# Reading a nanobody's interface with a PRC-barrel protein

The nanobody in this tutorial covers a patch of strands and loops, with a short acidic helix at one edge, on a PRC-barrel domain-containing protein from Pseudomonadota. The surface mixes greasy valine and isoleucine side chains with charges of both signs.

The target sequence: MAGNQDANPSTKALIKADAAKLVKREVPIVGDNGKPTGKMRKVEVGADEVLDFAVRDDGAVVVVTVDGKKLFGSVKA

The starting nanobody: DVQLVESGGGLVQPGGSLRLSCAYSGSISSIRIMDWYRQAPGKERELVAGISFGRYGGADSTNYADSVKGRFTISRDSAKNTVYLQMNSLKPEDTAVYYCNALSDIGGIWYEYWGQGTQVTVSS

A model of the two together, with the target as the first chain:
Amino acid sequence: MAGNQDANPSTKALIKADAAKLVKREVPIVGDNGKPTGKMRKVEVGADEVLDFAVRDDGAVVVVTVDGKKLFGSVKA
Amino acid sequence: DVQLVESGGGLVQPGGSLRLSCAYSGSISSIRIMDWYRQAPGKERELVAGISFGRYGGADSTNYADSVKGRFTISRDSAKNTVYLQMNSLKPEDTAVYYCNALSDIGGIWYEYWGQGTQVTVSS
């Protein structure tokens, strides 16, 4: 028990809130007239939007959102 | 569709305070993000502060441009369908037209809406 710090915070297993910070939605923006603006926005993902996630051995992260989207990120980035 | 109406701008002395309001209406359940931008004459429009709405019981989250941190506070009152920008310790360089911006997510398609802006002038 005492002295085992191999599970320090930097090596802890990720939770949904951590996974959410590793991905962003990159979305094309449609204007209020219904037409594409040509603009892309990177929008934050809330922890409450994460349905599930996975971390691969190479550090790749896949998040499935509650609205059914797959978002990609990396623990190394 | 979403409609945004800003109010609360005006003339104020340096060191003074103003509170801007952005009333939103229409298809408001789809709004995910509301931002305040500003544009001074001859400059590009810049993000001032943003608020991301919590969806599934999560808290809202906020962000600020470095130039306004500690002086400006974004907040919302969901019962009044209004987002506020409390601006304290105003400086002449805060002079600009302030615009409300909303991003909505409707079926995976993201829409952007702008208000018409409200003038803030900080002058001695």
């Amino acid at each position: 028990m005492a002295g085992n710090q191999d599970a320090n915070p930097s090596t802890k297993a990720l939770i949904k809130a951590d996974a959410a910070k590793l991905v962003k939605r990159e979305v094309p923006i449609v204007g209020d007239n219904g037409k594409p603006t040509g603009k892309m926005r990177k929008v934050e993902v809330g922890a409450d939007e994460v349905l599930d996630f996975a971390v691969r051995d190479d550090g790749a992260v896949v998040v499935v959102t509650v609205d059914g989207k797959k978002l990609f990120g990396s623990v190394k980035a | 569709d979403v409609q945004l109406v800003e109010s609360g701008g005006g003339l104020v002395q340096p060191g003074g305070s103003l509170r801007l309001s952005c009333a939103y209406s229409g298809s408001i359940s789809s709004i995910r993000i509301m931002d305040w931008y500003r544009q001074a004459p001859g400059k590009e429009r810049e993000l001032v502060a943003g608020i991301s709405f919590g969806r599934y019981g999560g808290a809202d989250s906020t962000n600020y441009a470095d130039s306004v941190k500690g002086r400006f506070t974004i907040s919302r009152d969901s019962a009044k369908n209004t987002v506020y920008l409390q601006m304290n310790s105003l400086k002449p360089e805060d002079t600009a037209v302030y615009y409300c911006n909303a991003l909505s997510d409707i079926g995976g398609i993201w829409y952007e809406y702008w208000g018409q802006g409200t003038q803030v002038t900080v002058s001695s």

All structures and outcomes here are computed predictions, untested by experiment. Residues are numbered sequentially along each chain, without an antibody numbering scheme. Every mutation is in the nanobody, and each mutant is compared with the template, the best design up to that point.

## Glu112 to Ala

If we change Glu112 to Ala, does predicted binding go down? Yes, it drops.

In the template, this CDR3 glutamate packs against target Ile29, forms salt bridges with Lys39 and Arg41, and makes backbone hydrogen bonds with Val30 and Asp32. The mutant cannot be placed reliably on the target. Alanine keeps the backbone but lacks the charge and reach, suggesting that the side chain helps hold the loop in place.

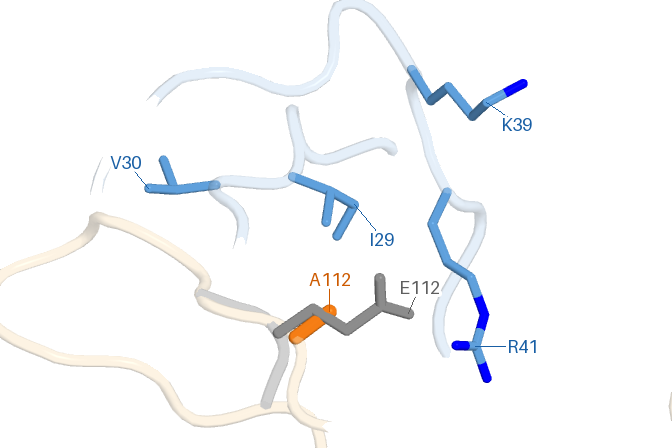
Glu112 to Ala near target Ile29, Val30, Lys39 and Arg41, with the old side chain gray, the new one orange and target residues blue. Throughout, dashed lines are the polar contacts of just the one model drawn; the description keeps to bonds found in a majority of the models.

## Trp110 to Asp

Does modelled binding survive Trp110 to Asp intact? No, it weakens sharply.

Trp110, also in CDR3, lies against target Val27 and Val43 while its backbone pairs with Val30. With aspartate, no convincing binding arrangement emerges. A small charged group is probably a poor cover for two valines, since it gives up water and finds no polar partner in them.

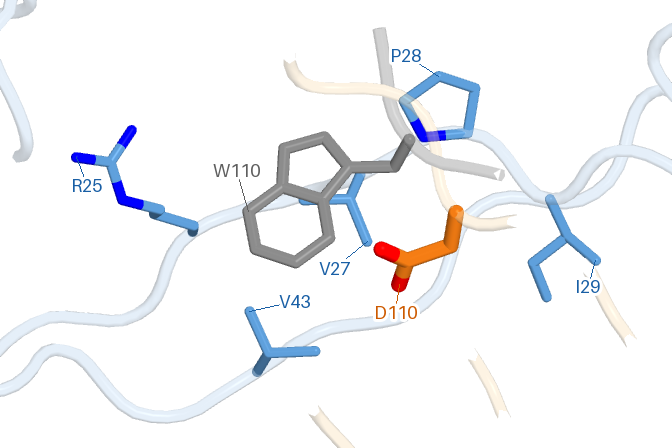
Trp110 to Asp beside target Val27, Pro28, Ile29 and Val43.

## Tyr56 to Arg

Is Tyr56 to Arg a mutation we would regret ordering? No, it improves predicted binding and becomes the template.

In CDR2, Tyr56 touches target Asp48, Glu49 and Val66, with a backbone hydrogen bond to Asp48. Arginine might seem a natural partner for those acids, yet it makes no lasting contact. Elsewhere, binder Arg55 gains packing against target Gly46, and binder Glu112 loses its salt bridge to Arg41. These contacts do not readily explain the gain.

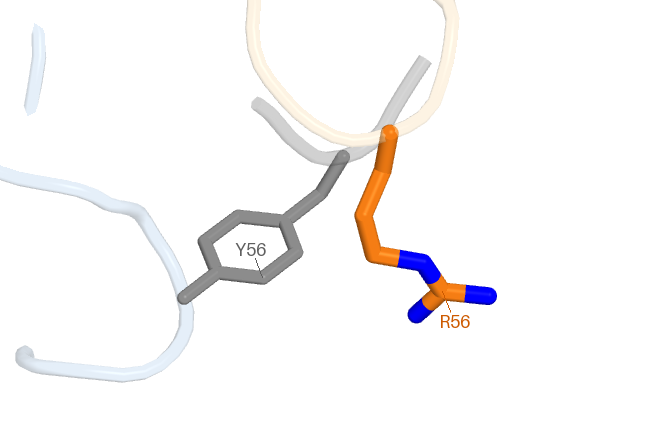
Tyr56 to Arg, with the old binder laid onto the new pose and no target residue near enough to draw.

## Trp110 to Phe

Would swapping the template for the Trp110 to Phe mutant improve our hit? No, it is predicted to be a lateral move, so the template stays.

Phenylalanine reproduces the packing on target Val27 and Val43 and the backbone bond to Val30. Set beside the aspartate result, this suggests that the site needs a hydrophobic face, and that one ring is enough.

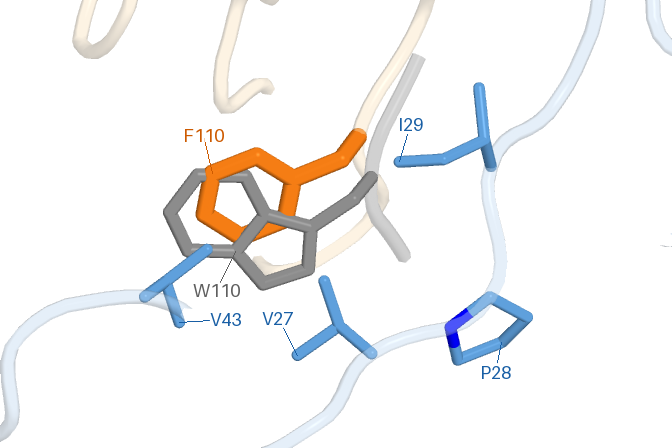
Trp110 to Phe among target Val27, Pro28, Ile29 and Val43.

## Ile106 to Ser

Does Ile106 to Ser weaken or strengthen the nanobody's grip? Neither: the computed grip is essentially unchanged, and the mutation is left behind.

Although position 106 is in CDR3, neither side chain keeps in touch with the target. That probably explains why trading a greasy residue for a polar one matters so little.

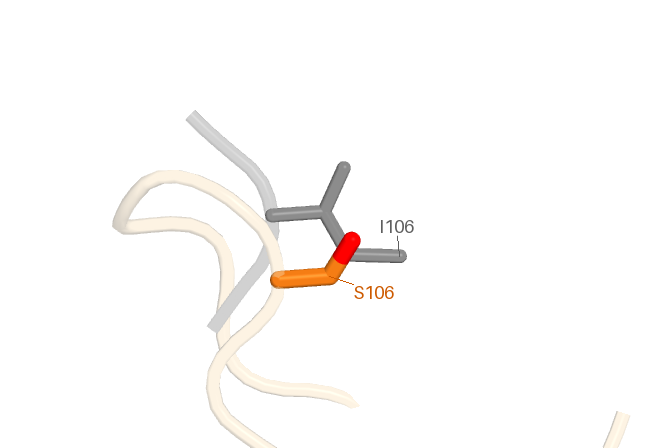
Ile106 to Ser, with no target residue close enough to show.

## Glu112 to Leu

If we introduce Glu112 to Leu, does binding fall? Yes, it is predicted to fall steeply.

In this template the glutamate packs on target Ile29, pairs its backbone with Val30 and holds a salt bridge to Lys39. Leucine could in principle supply the packing, but the mutant finds no dependable pose. Hydrophobic bulk apparently cannot stand in for the acid.

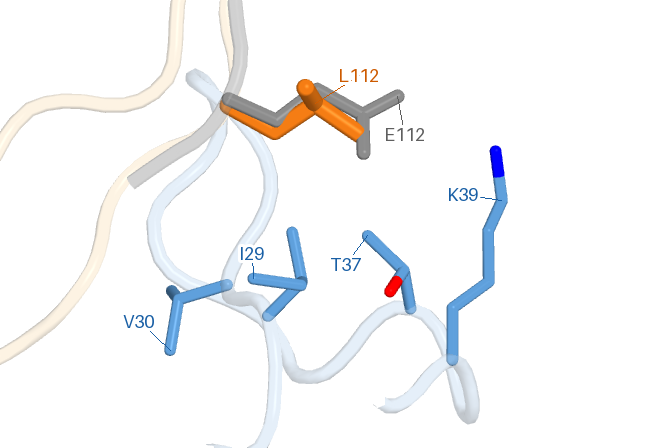
Glu112 to Leu, laid onto the earlier design's pose, near target Ile29, Val30, Thr37 and Lys39.

## Ile33 to Ala

Does binding come through Ile33 to Ala intact? Yes, the prediction is about level, and the template is kept.

Ile33, in CDR1, rests against target Arg41 and Val43, and alanine loses both contacts. Meanwhile binder Ser52 packs on target Glu44, binder Asn101 and Glu112 both engage target Arg41, and binder Leu103 comes away from Ile29. The gains may offset the losses.

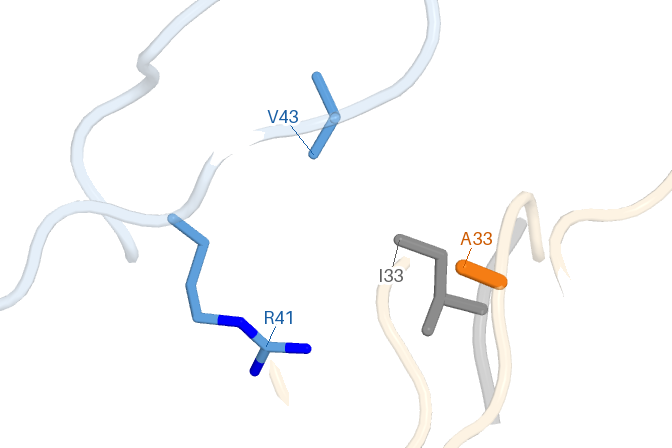
Ile33 to Ala opposite target Arg41 and Val43.

## Ser52 to Arg

Would we regret ordering Ser52 to Arg? Probably, because predicted binding gets much worse.

Ser52, in CDR2, only grazes target Glu44. A salt bridge to that acid looks tempting, but the arginine mutant has no trustworthy position on the target. The long side chain may not fit where serine does, and the target's Lys24 and Lys42 could repel it.

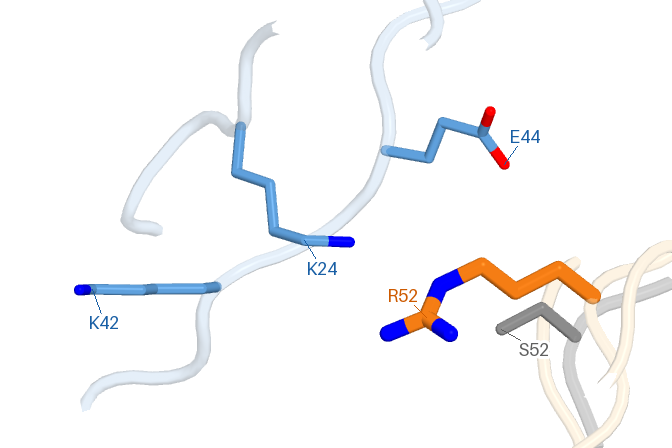
Ser52 to Arg near target Lys24, Lys42 and Glu44.

## Ile33 to Lys

Would replacing the template with the Ile33 to Lys mutant improve our hit? No, it is a major predicted setback.

Isoleucine's packing on target Arg41 and Val43 gives way to an uncertain pose. Since alanine is tolerated, lost packing alone is an unlikely cause. More plausibly, lysine brings a long, positive side chain up against Arg41.

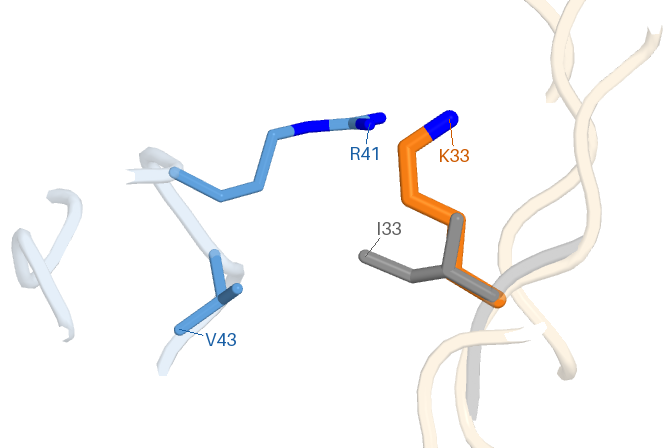
Ile33 to Lys, laid onto the earlier design's pose, facing target Arg41 and Val43.

## Asp35 to Glu, Tyr111 to Thr and Tyr113 to Lys

Do Asp35 to Glu, Tyr111 to Thr and Tyr113 to Lys together loosen or tighten the grip? They loosen it in the prediction, and none is kept.

Locally, little seems amiss. Glu35 in CDR1 preserves the salt bridge to target Arg41. In CDR3, Thr111 still packs on target Val30, and Lys113 adds a salt bridge to the existing contact with Asp32.

The losses lie elsewhere: binder Arg55 lets go of target Gly46 and Glu49, and framework Ser61 loses its hydrogen bond to target Glu44. The nanobody may have shifted, though no single mutation can be blamed.

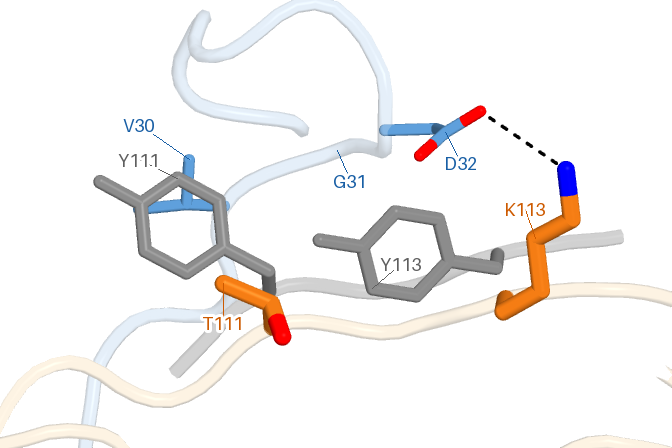
Tyr111 to Thr and Tyr113 to Lys along target Val30, Gly31 and Asp32.

## Glu112 to Ile

With Glu112 to Ile, does computed binding go down? Yes, by a wide margin.

Glutamate's contacts with target Ile29, Val30 and Lys39 are replaced by no clear pose. Isoleucine branches closer to the backbone than leucine but fares similarly, pointing to the missing charge more than to a particular shape.

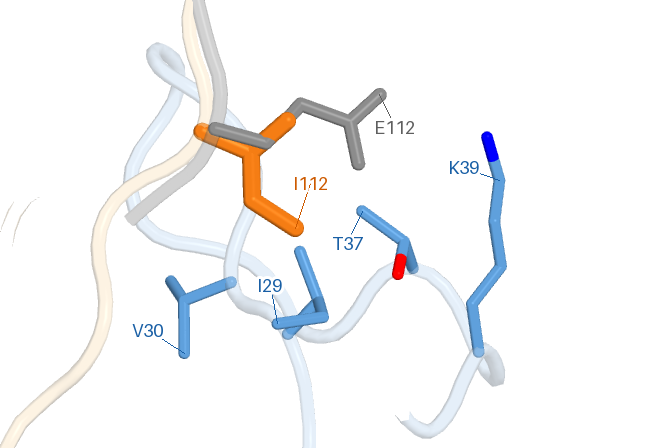
Glu112 to Ile, superposed on the earlier design's pose, beside target Ile29, Val30, Thr37 and Lys39.

## Glu112 to Lys

Does binding survive Glu112 to Lys? No, it is expected to weaken greatly.

Lysine is long and flexible like glutamate, but it would turn the attraction to target Lys39 into repulsion. The mutant cannot be positioned with confidence, which suggests that the sign of the charge matters.

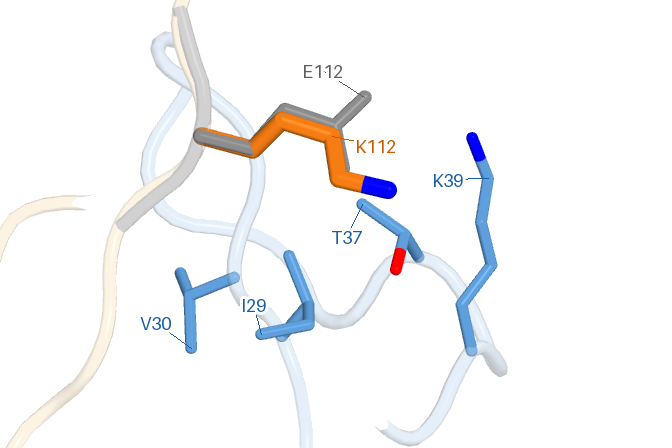
Glu112 to Lys, laid onto the earlier design's pose, near target Ile29, Val30, Thr37 and Lys39.

## Ser52 to Lys

Is Ser52 to Lys an order we would regret? Very likely, as modelled binding is far poorer.

As with arginine, a light touch on target Glu44 gives way to an unresolved pose. Both replacements are long and positive, so crowding and charge cannot be separated as causes.

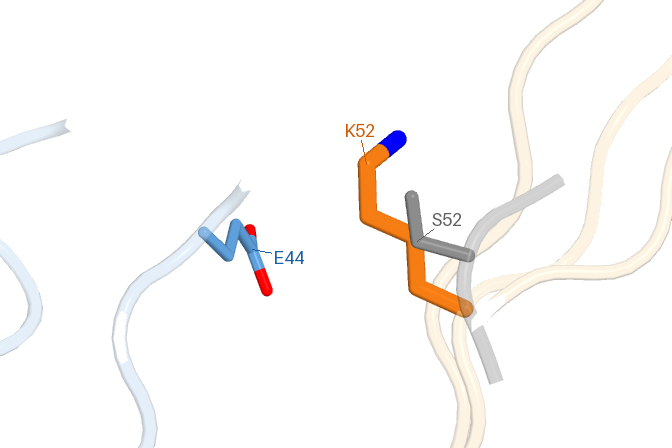
Ser52 to Lys next to target Glu44.

## Ile33 to Val

Would moving to the Ile33 to Val mutant improve our hit? Yes, it is a predicted improvement and becomes the template.

One carbon shorter, valine leaves target Val43 and just brushes Arg41, while binder Ser52 now packs on target Glu44. A smaller residue may let the neighboring loop settle closer. Alanine gives that same Ser52 contact without a net gain, so valine may strike a balance between making room and filling space.

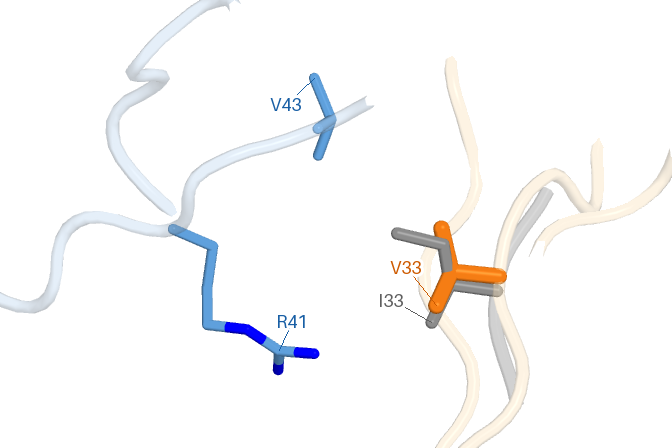
Ile33 to Val opposite target Arg41 and Val43.

## Leu103 to Ile

Does Leu103 to Ile weaken or strengthen the hold on the target? It weakens the predicted hold, so leucine stays.

This CDR3 leucine touches both target Ile29 and Arg41, whereas isoleucine keeps only Ile29. Moving the branch point changes the side chain's reach, and in this template the lost contact may account for the decline.

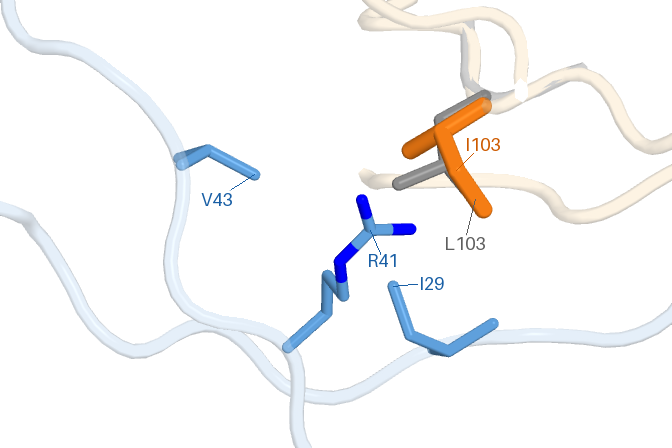
Leu103 to Ile near target Ile29, Arg41 and Val43.

## Glu112 to Tyr

If we introduce Glu112 to Tyr, does predicted binding drop? Yes, heavily.

Here glutamate bridges to both target Lys39 and Arg41, packs on Ile29, and makes backbone bonds with Val30 and Asp32. The tyrosine mutant has no reliable pose. Its bulky, neutral ring seems unable to replace a carboxylate between two positive partners.

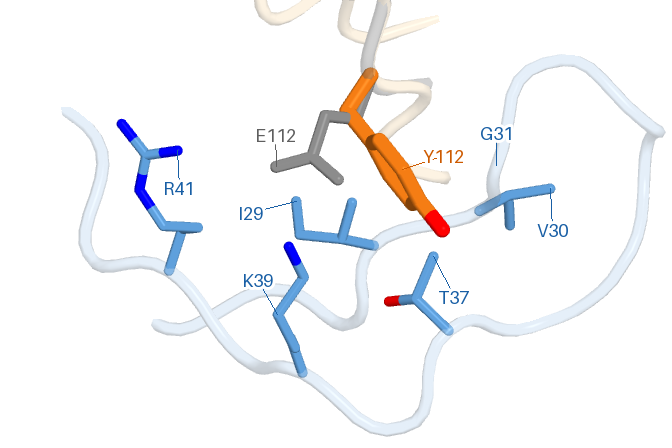
Glu112 to Tyr, laid onto the earlier design's pose, near target Ile29, Val30, Lys39 and Arg41.

## Arg56 to Asp, Leu103 to Ile and Trp110 to Phe

Does binding survive Arg56 to Asp, Leu103 to Ile and Trp110 to Phe together? Yes, and it is predicted to improve, so all three enter the template.

Where Arg56 has no stable partner, Asp56 packs on target Ala47 and hydrogen bonds to its backbone. Ile103 this time reaches both target Ile29 and Arg41, and Phe110 retains tryptophan's contacts. Binder Val33 also settles against target Arg41, and binder Arg55 against Glu44 and Val45.

Asp56 is never tested alone, so the credit belongs to the combination. Ile103, unfavorable by itself, shows how a side chain's fit can depend on its company.

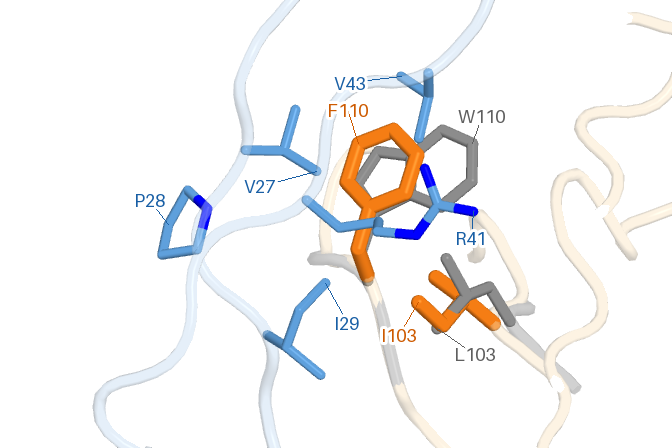
Trp110 to Phe and Leu103 to Ile against target Val27, Ile29, Arg41 and Val43.

## Phe53 to Tyr, Ile109 to Pro and Glu112 to Tyr

Would we regret ordering Phe53 to Tyr, Ile109 to Pro and Glu112 to Tyr in one mutant? Probably, since computed binding is much worse, and the template stands.

Beforehand, Phe53 in CDR2 skims target Glu44, Ile109 in CDR3 packs on Val30, and Glu112 contacts Ile29, Val30, Thr37 and Lys39. Afterward, no credible pose remains. Tyr112 is very damaging alone and could suffice as the cause. Proline might also distort the loop, but neither it nor Tyr53 is isolated.

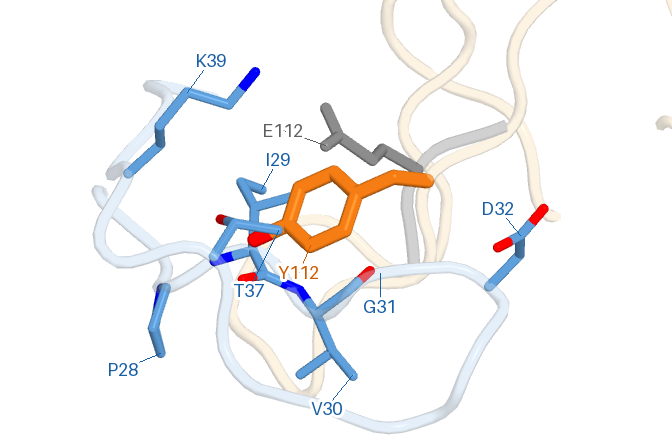
Glu112 to Tyr, laid onto the earlier design's pose, among target Ile29, Val30, Thr37 and Lys39.

## What this target wants from a binder

The best design carries Ile33 to Val, Tyr56 to Asp, Leu103 to Ile and Trp110 to Phe. It is predicted to bind far better than the starting nanobody, although its modelled interface is only moderately certain.

Its sequence: DVQLVESGGGLVQPGGSLRLSCAYSGSISSIRVMDWYRQAPGKERELVAGISFGRDGGADSTNYADSVKGRFTISRDSAKNTVYLQMNSLKPEDTAVYYCNAISDIGGIFYEYWGQGTQVTVSS

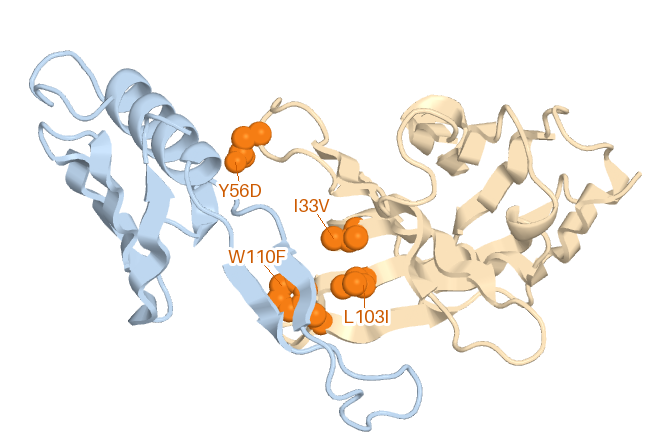
The final complex, with the target pale blue, the binder pale orange and side chains that differ from the start as orange spheres.

The predictions favor a CDR3 that pairs its backbone with target Val30 and holds glutamate at binder position 112 facing target Lys39. They favor an aromatic ring at 110 over target Val27 and Val43, and hydrophobic packing from 103 onto target Ile29 and Arg41. Binder Ile109 and Tyr111 also cover target Val30, while position 106 appears tolerant.

In CDR1, the favored design has a compact valine at 33 and an acid at 35, both meeting target Arg41. In CDR2, it keeps Ser52 small beside target Glu44, uses Arg55 for salt bridges to Asp48 and Glu49, and sets Asp56 against Ala47, a choice supported only in combination.

The predictions argue against losing the acid at 112, putting aspartate at 110, or placing long, positive side chains at 33 or 52. An opposite charge nearby on the target is not sufficient reason to add one to the binder.